Biochemist: A phenylalanine, next to a proline in a loop, marks this site on a nuclease from an unclassified Hydrogenophilales bacterium. The binder is a nanobody, numbered sequentially rather than by an antibody scheme.

The target sequence is: MDATNTQHKIRLAGIDSPEKSQPFGQVCKKSLSDLAYDHVASVESTKLDRYGRVIGKVLVNGQDVNLQQVRRGCGWHYKKYQNEQILDDRLIYNAAEESARASKVGLWADHEPVPPWEWRKVRRK

The starting nanobody is: DVQLVESGGGVVQPGGSLRLSCVASGYTSGLYLMGWYRQAPGKEREKVAHIIDGGYTNYADSAKGRFTISRDESKNTVYLQMNSLRPEDTAAYYCRADDFYYFRHYWGQGTLVTVSS

This is the structural model for those sequences.
């Protein structure tokens, strides 16, 4: 398993991020690459999603990359994904999203940001 | 690190037009968002519009259909074309930029727009 395969087969637990074609998608892809590219990462995971991706929390030098994406306005702490998380993480991610919203950082700079799960519904039709 | 300078404000009659400009200088390679906010006397600063990497634009409801945000090829200058101006558009207009490296906001010092008969 190589580094690029590891990065492509992981879904960040507890969050949903702008799609590649969505506003902020490229900005947030660059943010994830900045946090994780060329770093040794570990993944804490107990399950796969229906597409075969490892659902996990990515740690780089002990830092939670999933959480940093939320703090940067590059991830929604999505209620339907909260069962993927332990309780402490749910609380921390919720507070991080509230802070990002209040600061209007990243995707929260949009007046009416479209969640990725709603964006996908339009693309499917 | 990043400095923003606005220009193009002035006094105009209702129904008139103005074009605001904002030039970013300094370490601008990390800017992913530039935009316009405004603050009328006694009110809170509010968003008008922004443009991000990829060319996507986002407008407040009060600006839709009347204002157009655009960016030059260098991406260091952002413009706000304001048409069909109304007295309630009277405000100080501030340029904002957001930085990928520090994830912080930069603000200009503002340019005054007065719409009066």

Structural biologist: That phenylalanine is the target's F24, and binder residues Y32 and I52 rest against it. All structures and binding outcomes here are computed, not measured. Each variant is compared with the template, the best design so far.

Biochemist: Take N58S, in CDR2. The asparagine lies against the target's D110 and H111 and hydrogen-bonds to the H111 backbone.

Structural biologist: It comes out behind in the prediction, with no reliable placement on the target. Serine is polar too, but probably too short to reach that backbone.

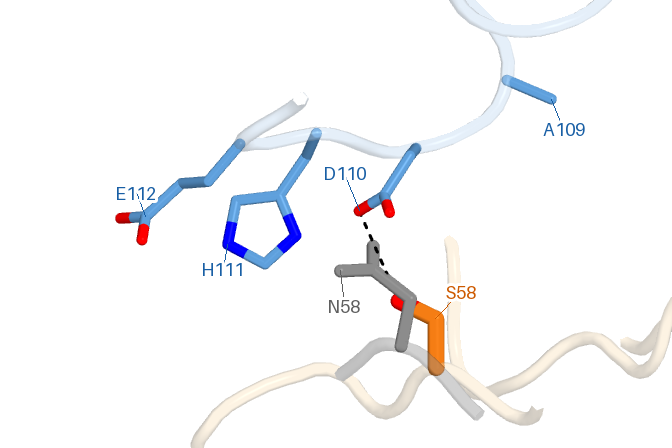
N58S near target residues A109, D110, H111 and E112, with the old side chain gray, the new one orange and the target's residues blue. Dashes in these pictures mark polar contacts in a single prediction; some don't hold up in repeat predictions, and the text doesn't count them.

Biochemist: What about Y32L in CDR1? The tyrosine touches the target's F24, V27 and G106, with a hydrogen bond to the G106 backbone.

Structural biologist: The variant is a poorer predicted binder, and its position is uncertain. Leucine keeps the hydrophobic character but loses both ring and hydroxyl, and this mutation cannot tell us which matters.

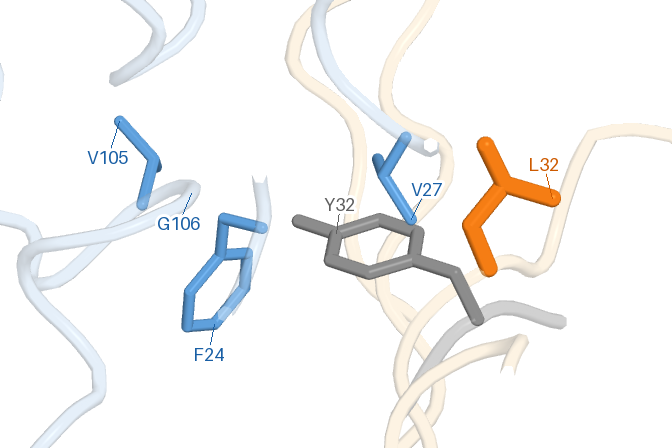
Y32L beside target residues F24, V27, V105 and G106.

Biochemist: In CDR2, H50 sits against the target's A109 and D110, hydrogen-bonding to D110 and the backbone of A109. How does H50T do?

Structural biologist: It is predicted to weaken binding, and no dependable complex emerges. Threonine likely cannot span the distance that the histidine ring covers.

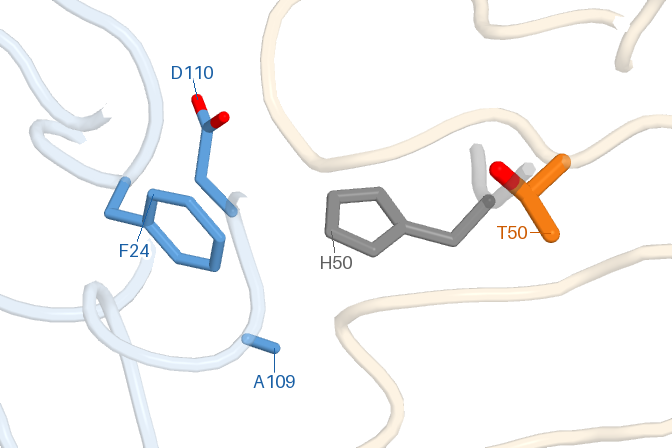
H50T with target residues F24, A109 and D110.

Biochemist: Y56, also in CDR2, rests on the target's P23 and hydrogen-bonds to the S21 backbone. And with Y56T?

Structural biologist: We expect a weaker binder, without a well-defined pose. Aromatic rings stack well on proline, and threonine presumably offers neither that flat face nor a hydroxyl far enough out.

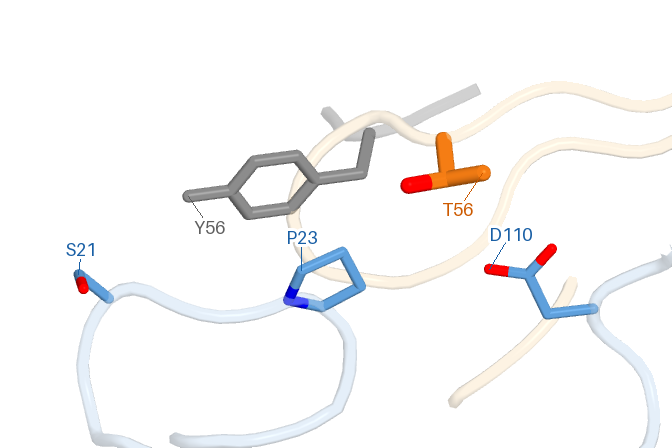
Y56T near target residues S21, P23 and D110.

Biochemist: Y101G changes a CDR3 tyrosine that has no consistent contact with the target.

Structural biologist: This one comes out ahead in the prediction and becomes the template. Glycine makes no consistent contact either, but CDR2 readjusts. The binder's I52 trades the target's P23 for V27, Y56 gives up its S21 hydrogen bond to touch and bond with D110, and H50 loses its bond to A109. Removing the bulky ring may let CDR3 settle differently, though the contacts don't establish the cause.

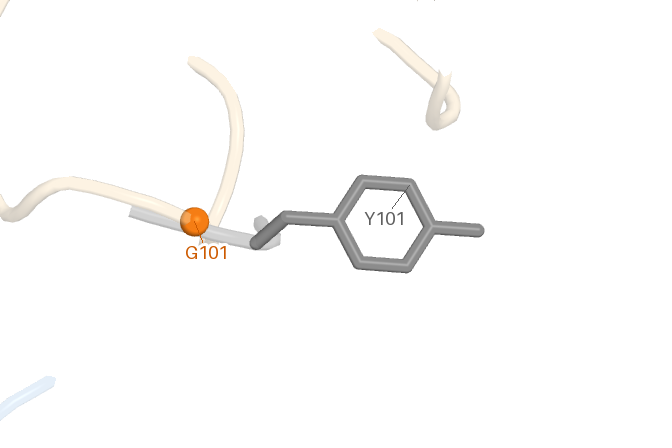
Y101G, with the old binder superposed on the new pose and no target residue near enough to draw.

Biochemist: Its neighbor F100 now lies against the target's V27, S31, R72 and C74. What does F100Y do?

Structural biologist: It is predicted to strengthen binding, so the template now carries Y101G/F100Y. Y100 packs against the target's V27 and K30. The binder's I52 returns from V27 to P23, while Y56 leaves D110, regains its S21 bond and touches Q22. A ring with a polar tip may suit a spot between a valine and a lysine, although no hydrogen bond from the new hydroxyl appears.

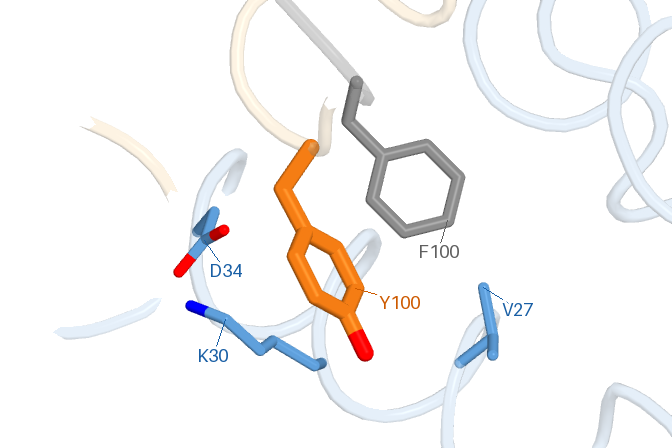
F100Y with target residues V27, K30 and D34, the old binder superposed on the new pose.

Biochemist: R96, at the base of CDR3, hydrogen-bonds to the backbone of the target's K104. How about R96F?

Structural biologist: It falls far behind in the prediction, and the nanobody has no convincing placement. A phenyl ring cannot donate a hydrogen bond, so it probably leaves that backbone without a partner.

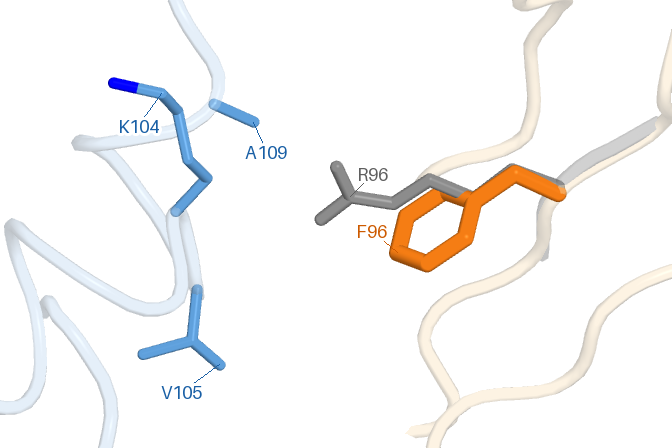
R96F superposed on the template's pose, near target residues K104, V105 and A109.

Biochemist: H105 in CDR3 starts out bonded to the target's S103 backbone, but in this template only grazes S103 and V105. What happens with H105R?

Structural biologist: Predicted binding is about the same, and the template stays. The arginine packs against S103 and hydrogen-bonds to its backbone. That bond may gain little because it must pay for displacing water and ordering a flexible side chain.

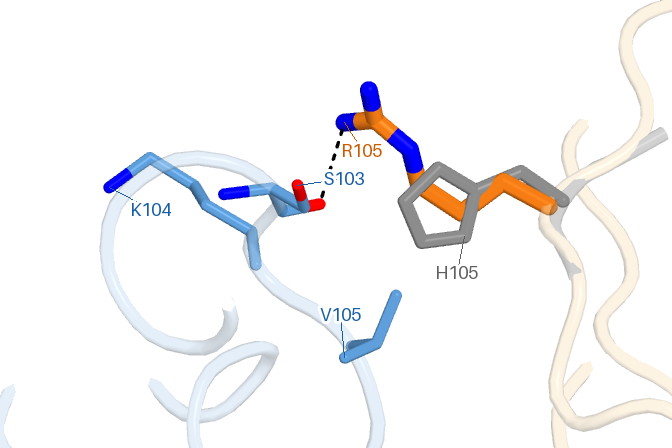
H105R beside target residues S103, K104 and V105.

Biochemist: Back to the binder's Y32, still on the target's F24, V27 and G106 and bonded to the G106 backbone. What about Y32F?

Structural biologist: The prediction is essentially unchanged, so we keep tyrosine. F32 holds on to F24 and V27 but loses G106, and the binder's L33 now touches F24. Set beside the earlier leucine result, this suggests that the ring matters and the hydroxyl is dispensable.

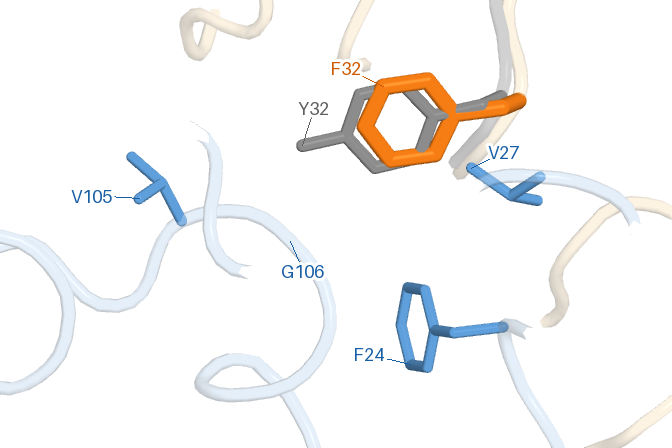
Y32F with target residues F24, V27, V105 and G106.

Biochemist: H105V puts a small hydrophobic residue where the histidine brushes the target's S103 and V105.

Structural biologist: It comes out level in the prediction and is not carried forward. Valine has no lasting target contact, and the binder's L33 again meets F24. With histidine, arginine and valine all comparable, this position seems to contribute little.

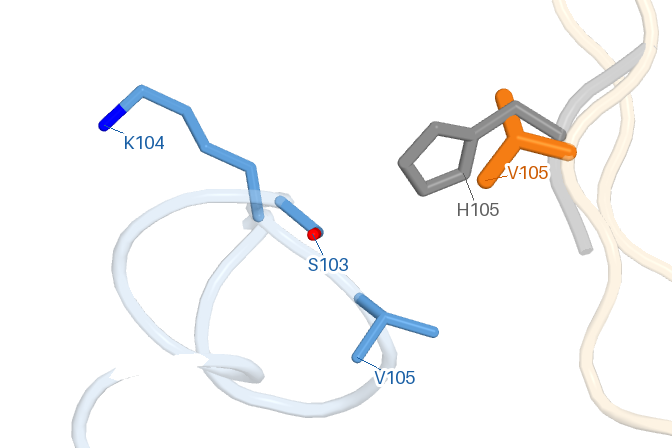
H105V near target residues S103, K104 and V105.

Biochemist: The binder's Y56 now covers the target's Q22 and P23 and bonds to the S21 backbone. How does Y56K fare?

Structural biologist: It is expected to be a much weaker binder, with no trustworthy pose. Lysine has length and can donate hydrogen bonds, but like threonine it lacks a ring. Both results point toward a flat surface against the proline.

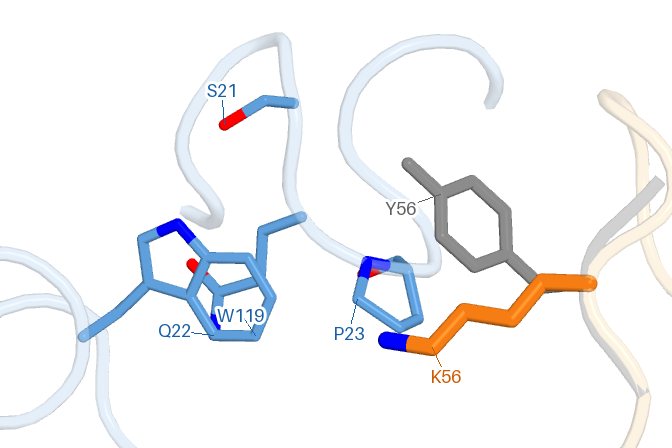
Y56K superposed on the template's pose, with target residues S21, Q22, P23 and W119.

Biochemist: The binder's G101 makes only glancing contact with the target's R72. What about G101R?

Structural biologist: Predicted binding hardly moves, and glycine stays. The arginine also just skims R72. It can probably turn toward solvent, keeping the positive charges apart.

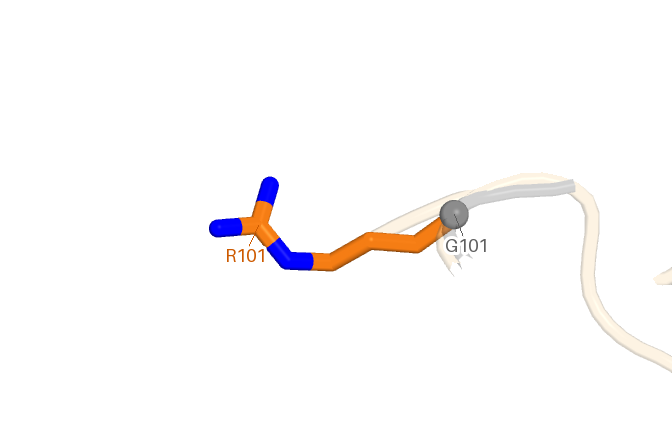
G101R, with no target residue near enough to draw.

Biochemist: And G101N, replacing the same glycine at the fringe of the target's R72?

Structural biologist: It is an equally good predicted binder, leaving the template as it is. Asparagine scarcely meets R72, while the binder's N58 gains packing on the target's H111. So the position does not seem to need glycine's special flexibility.

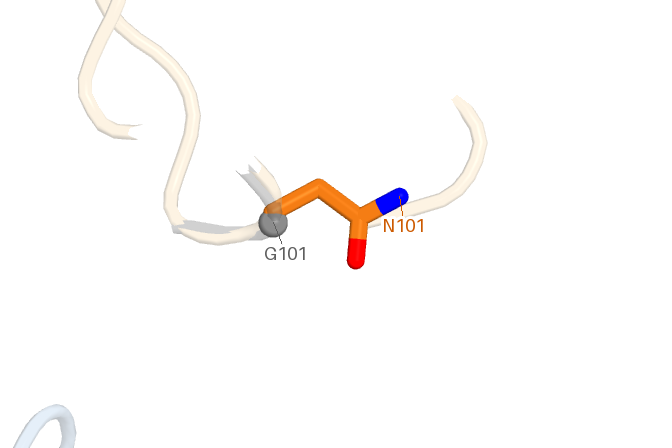
G101N, with no target residue within drawing range.

Biochemist: H50K changes the histidine that sits on the target's A109 and D110 and still hydrogen-bonds to D110.

Structural biologist: It is predicted to weaken binding sharply, and the complex is poorly defined. Lysine could in principle pair with the aspartate, but an opposite charge is apparently not enough. Together with threonine, it suggests that histidine's compact ring and bonding geometry are what fit here.

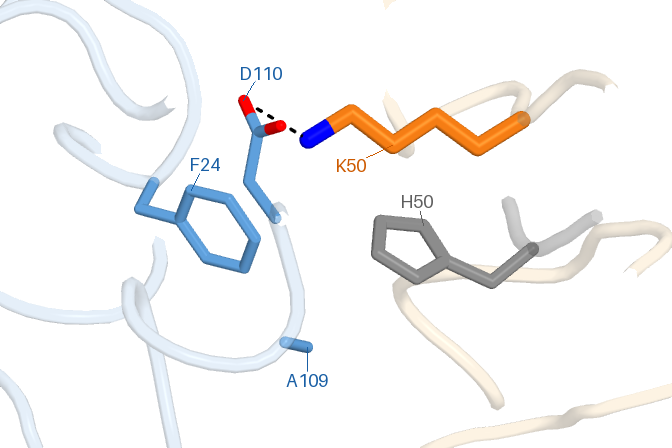
H50K beside target residues F24, A109 and D110.

Biochemist: What about G101W, where the glycine has only that faint contact with the target's R72?

Structural biologist: The variant is a much poorer predicted binder. Tryptophan itself hardly touches R72. Elsewhere, the binder's H50 regains its bond to A109 and N58 packs on H111, but Y32 loses its packing on G106, and the binder's D61 comes close to the target's E112, both negatively charged. Since tyrosine also trails glycine here while arginine and asparagine match it, a bulky aromatic ring may disturb the loop and the way the nanobody sits.

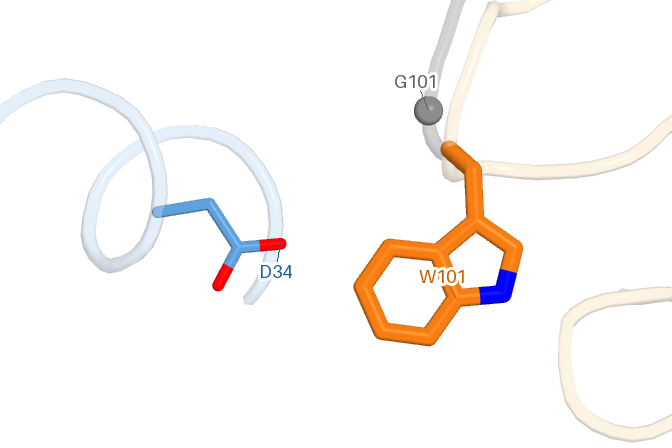
G101W with target residue D34.

Biochemist: R96L replaces the arginine that bonds to the backbone of the target's K104.

Structural biologist: Predicted binding drops steeply, and no reliable pose is found. Leucine is smaller than phenylalanine and fares badly too, so the likelier problem in both is losing arginine's long, charged hydrogen-bond donor.

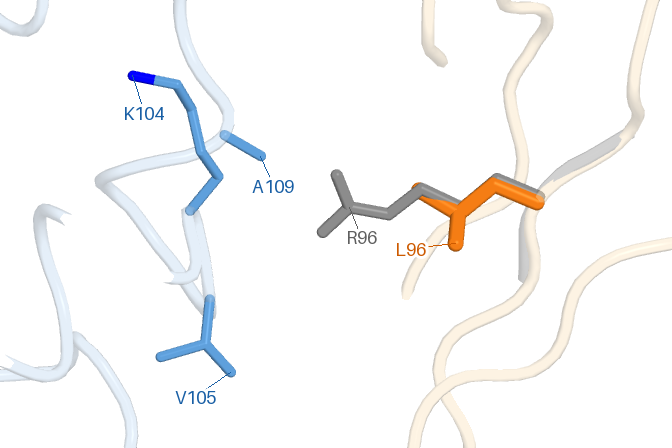
R96L superposed on the template's pose, near target residues K104, V105 and A109.

Biochemist: D53 in CDR2 only brushes the target's Q26 and V27. What does D53F do?

Structural biologist: It comes out about even in the prediction, so the aspartate stays. The ring lies against Q26, and the binder's N58 picks up packing on H111. There seems to be room for a large side chain, but little to gain from it.

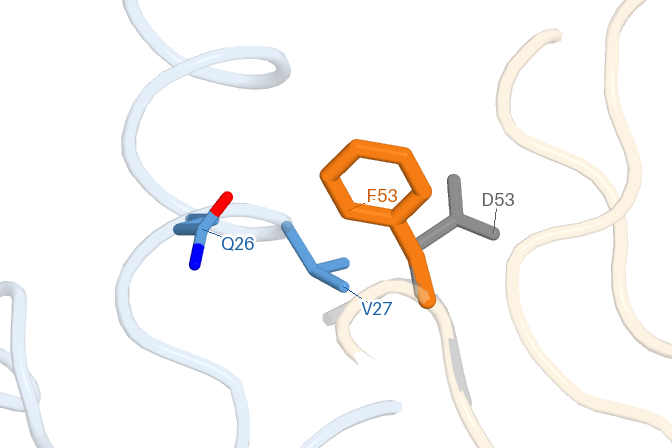
D53F beside target residues Q26 and V27.

Biochemist: And D53A, at the same aspartate lightly touching the target's Q26 and V27?

Structural biologist: It lands far behind in the prediction, with no settled placement. The contacts don't explain this. Loss of charge alone cannot be the reason, because phenylalanine is tolerated.

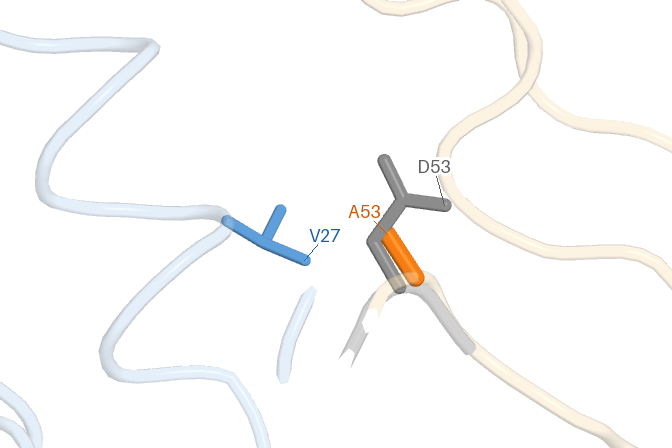
D53A superposed on the template's pose, near target residue V27.

Biochemist: Which design is best overall?

Structural biologist: The one carrying Y101G/F100Y. It is expected to be a much stronger binder than the starting nanobody, though its modelled interface is only moderately certain.

Its sequence is: DVQLVESGGGVVQPGGSLRLSCVASGYTSGLYLMGWYRQAPGKEREKVAHIIDGGYTNYADSAKGRFTISRDESKNTVYLQMNSLRPEDTAAYYCRADDYGYFRHYWGQGTLVTVSS

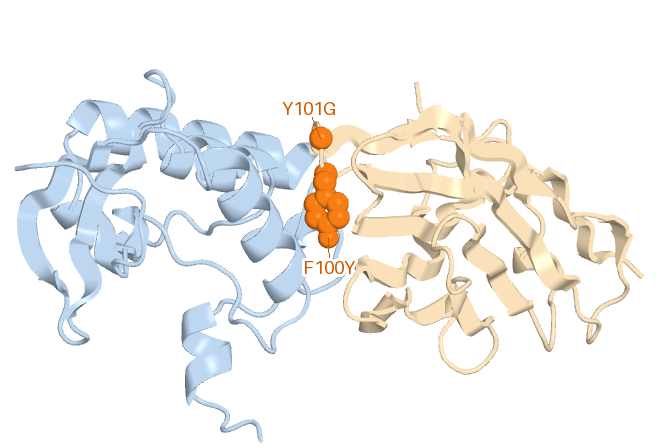
The final complex, with the target pale blue, the binder pale orange and the side chains that differ from the start as orange spheres.

Biochemist: So what does this target want from a binder?

Structural biologist: The predictions favor aromatic rings on its hydrophobic patch and well-placed hydrogen bonds along its loops. On the binder, that means tyrosine or phenylalanine at 32 against the target's F24 and V27, tyrosine at 56 over P23, and tyrosine in preference to phenylalanine at 100, by V27 and K30. For the polar contacts they favor the binder's H50 at D110, N58 at the H111 backbone and R96 at the K104 backbone.

In the final model, the binder's K47 also bonds to the target's A109 backbone, I52 covers P23 and F24, and F103 lies against V27, S31, R72, C74 and V105, but no mutation tests those positions.

Binder position 105 looks permissive, 101 accepts glycine, asparagine or arginine, and 53 takes aspartate or phenylalanine. The predictions argue against shortening the side chains at 50 and 58, removing the rings at 32 and 56, putting lysine at 50 or a hydrophobic residue at 96, and placing alanine at 53 or a bulky aromatic at 101.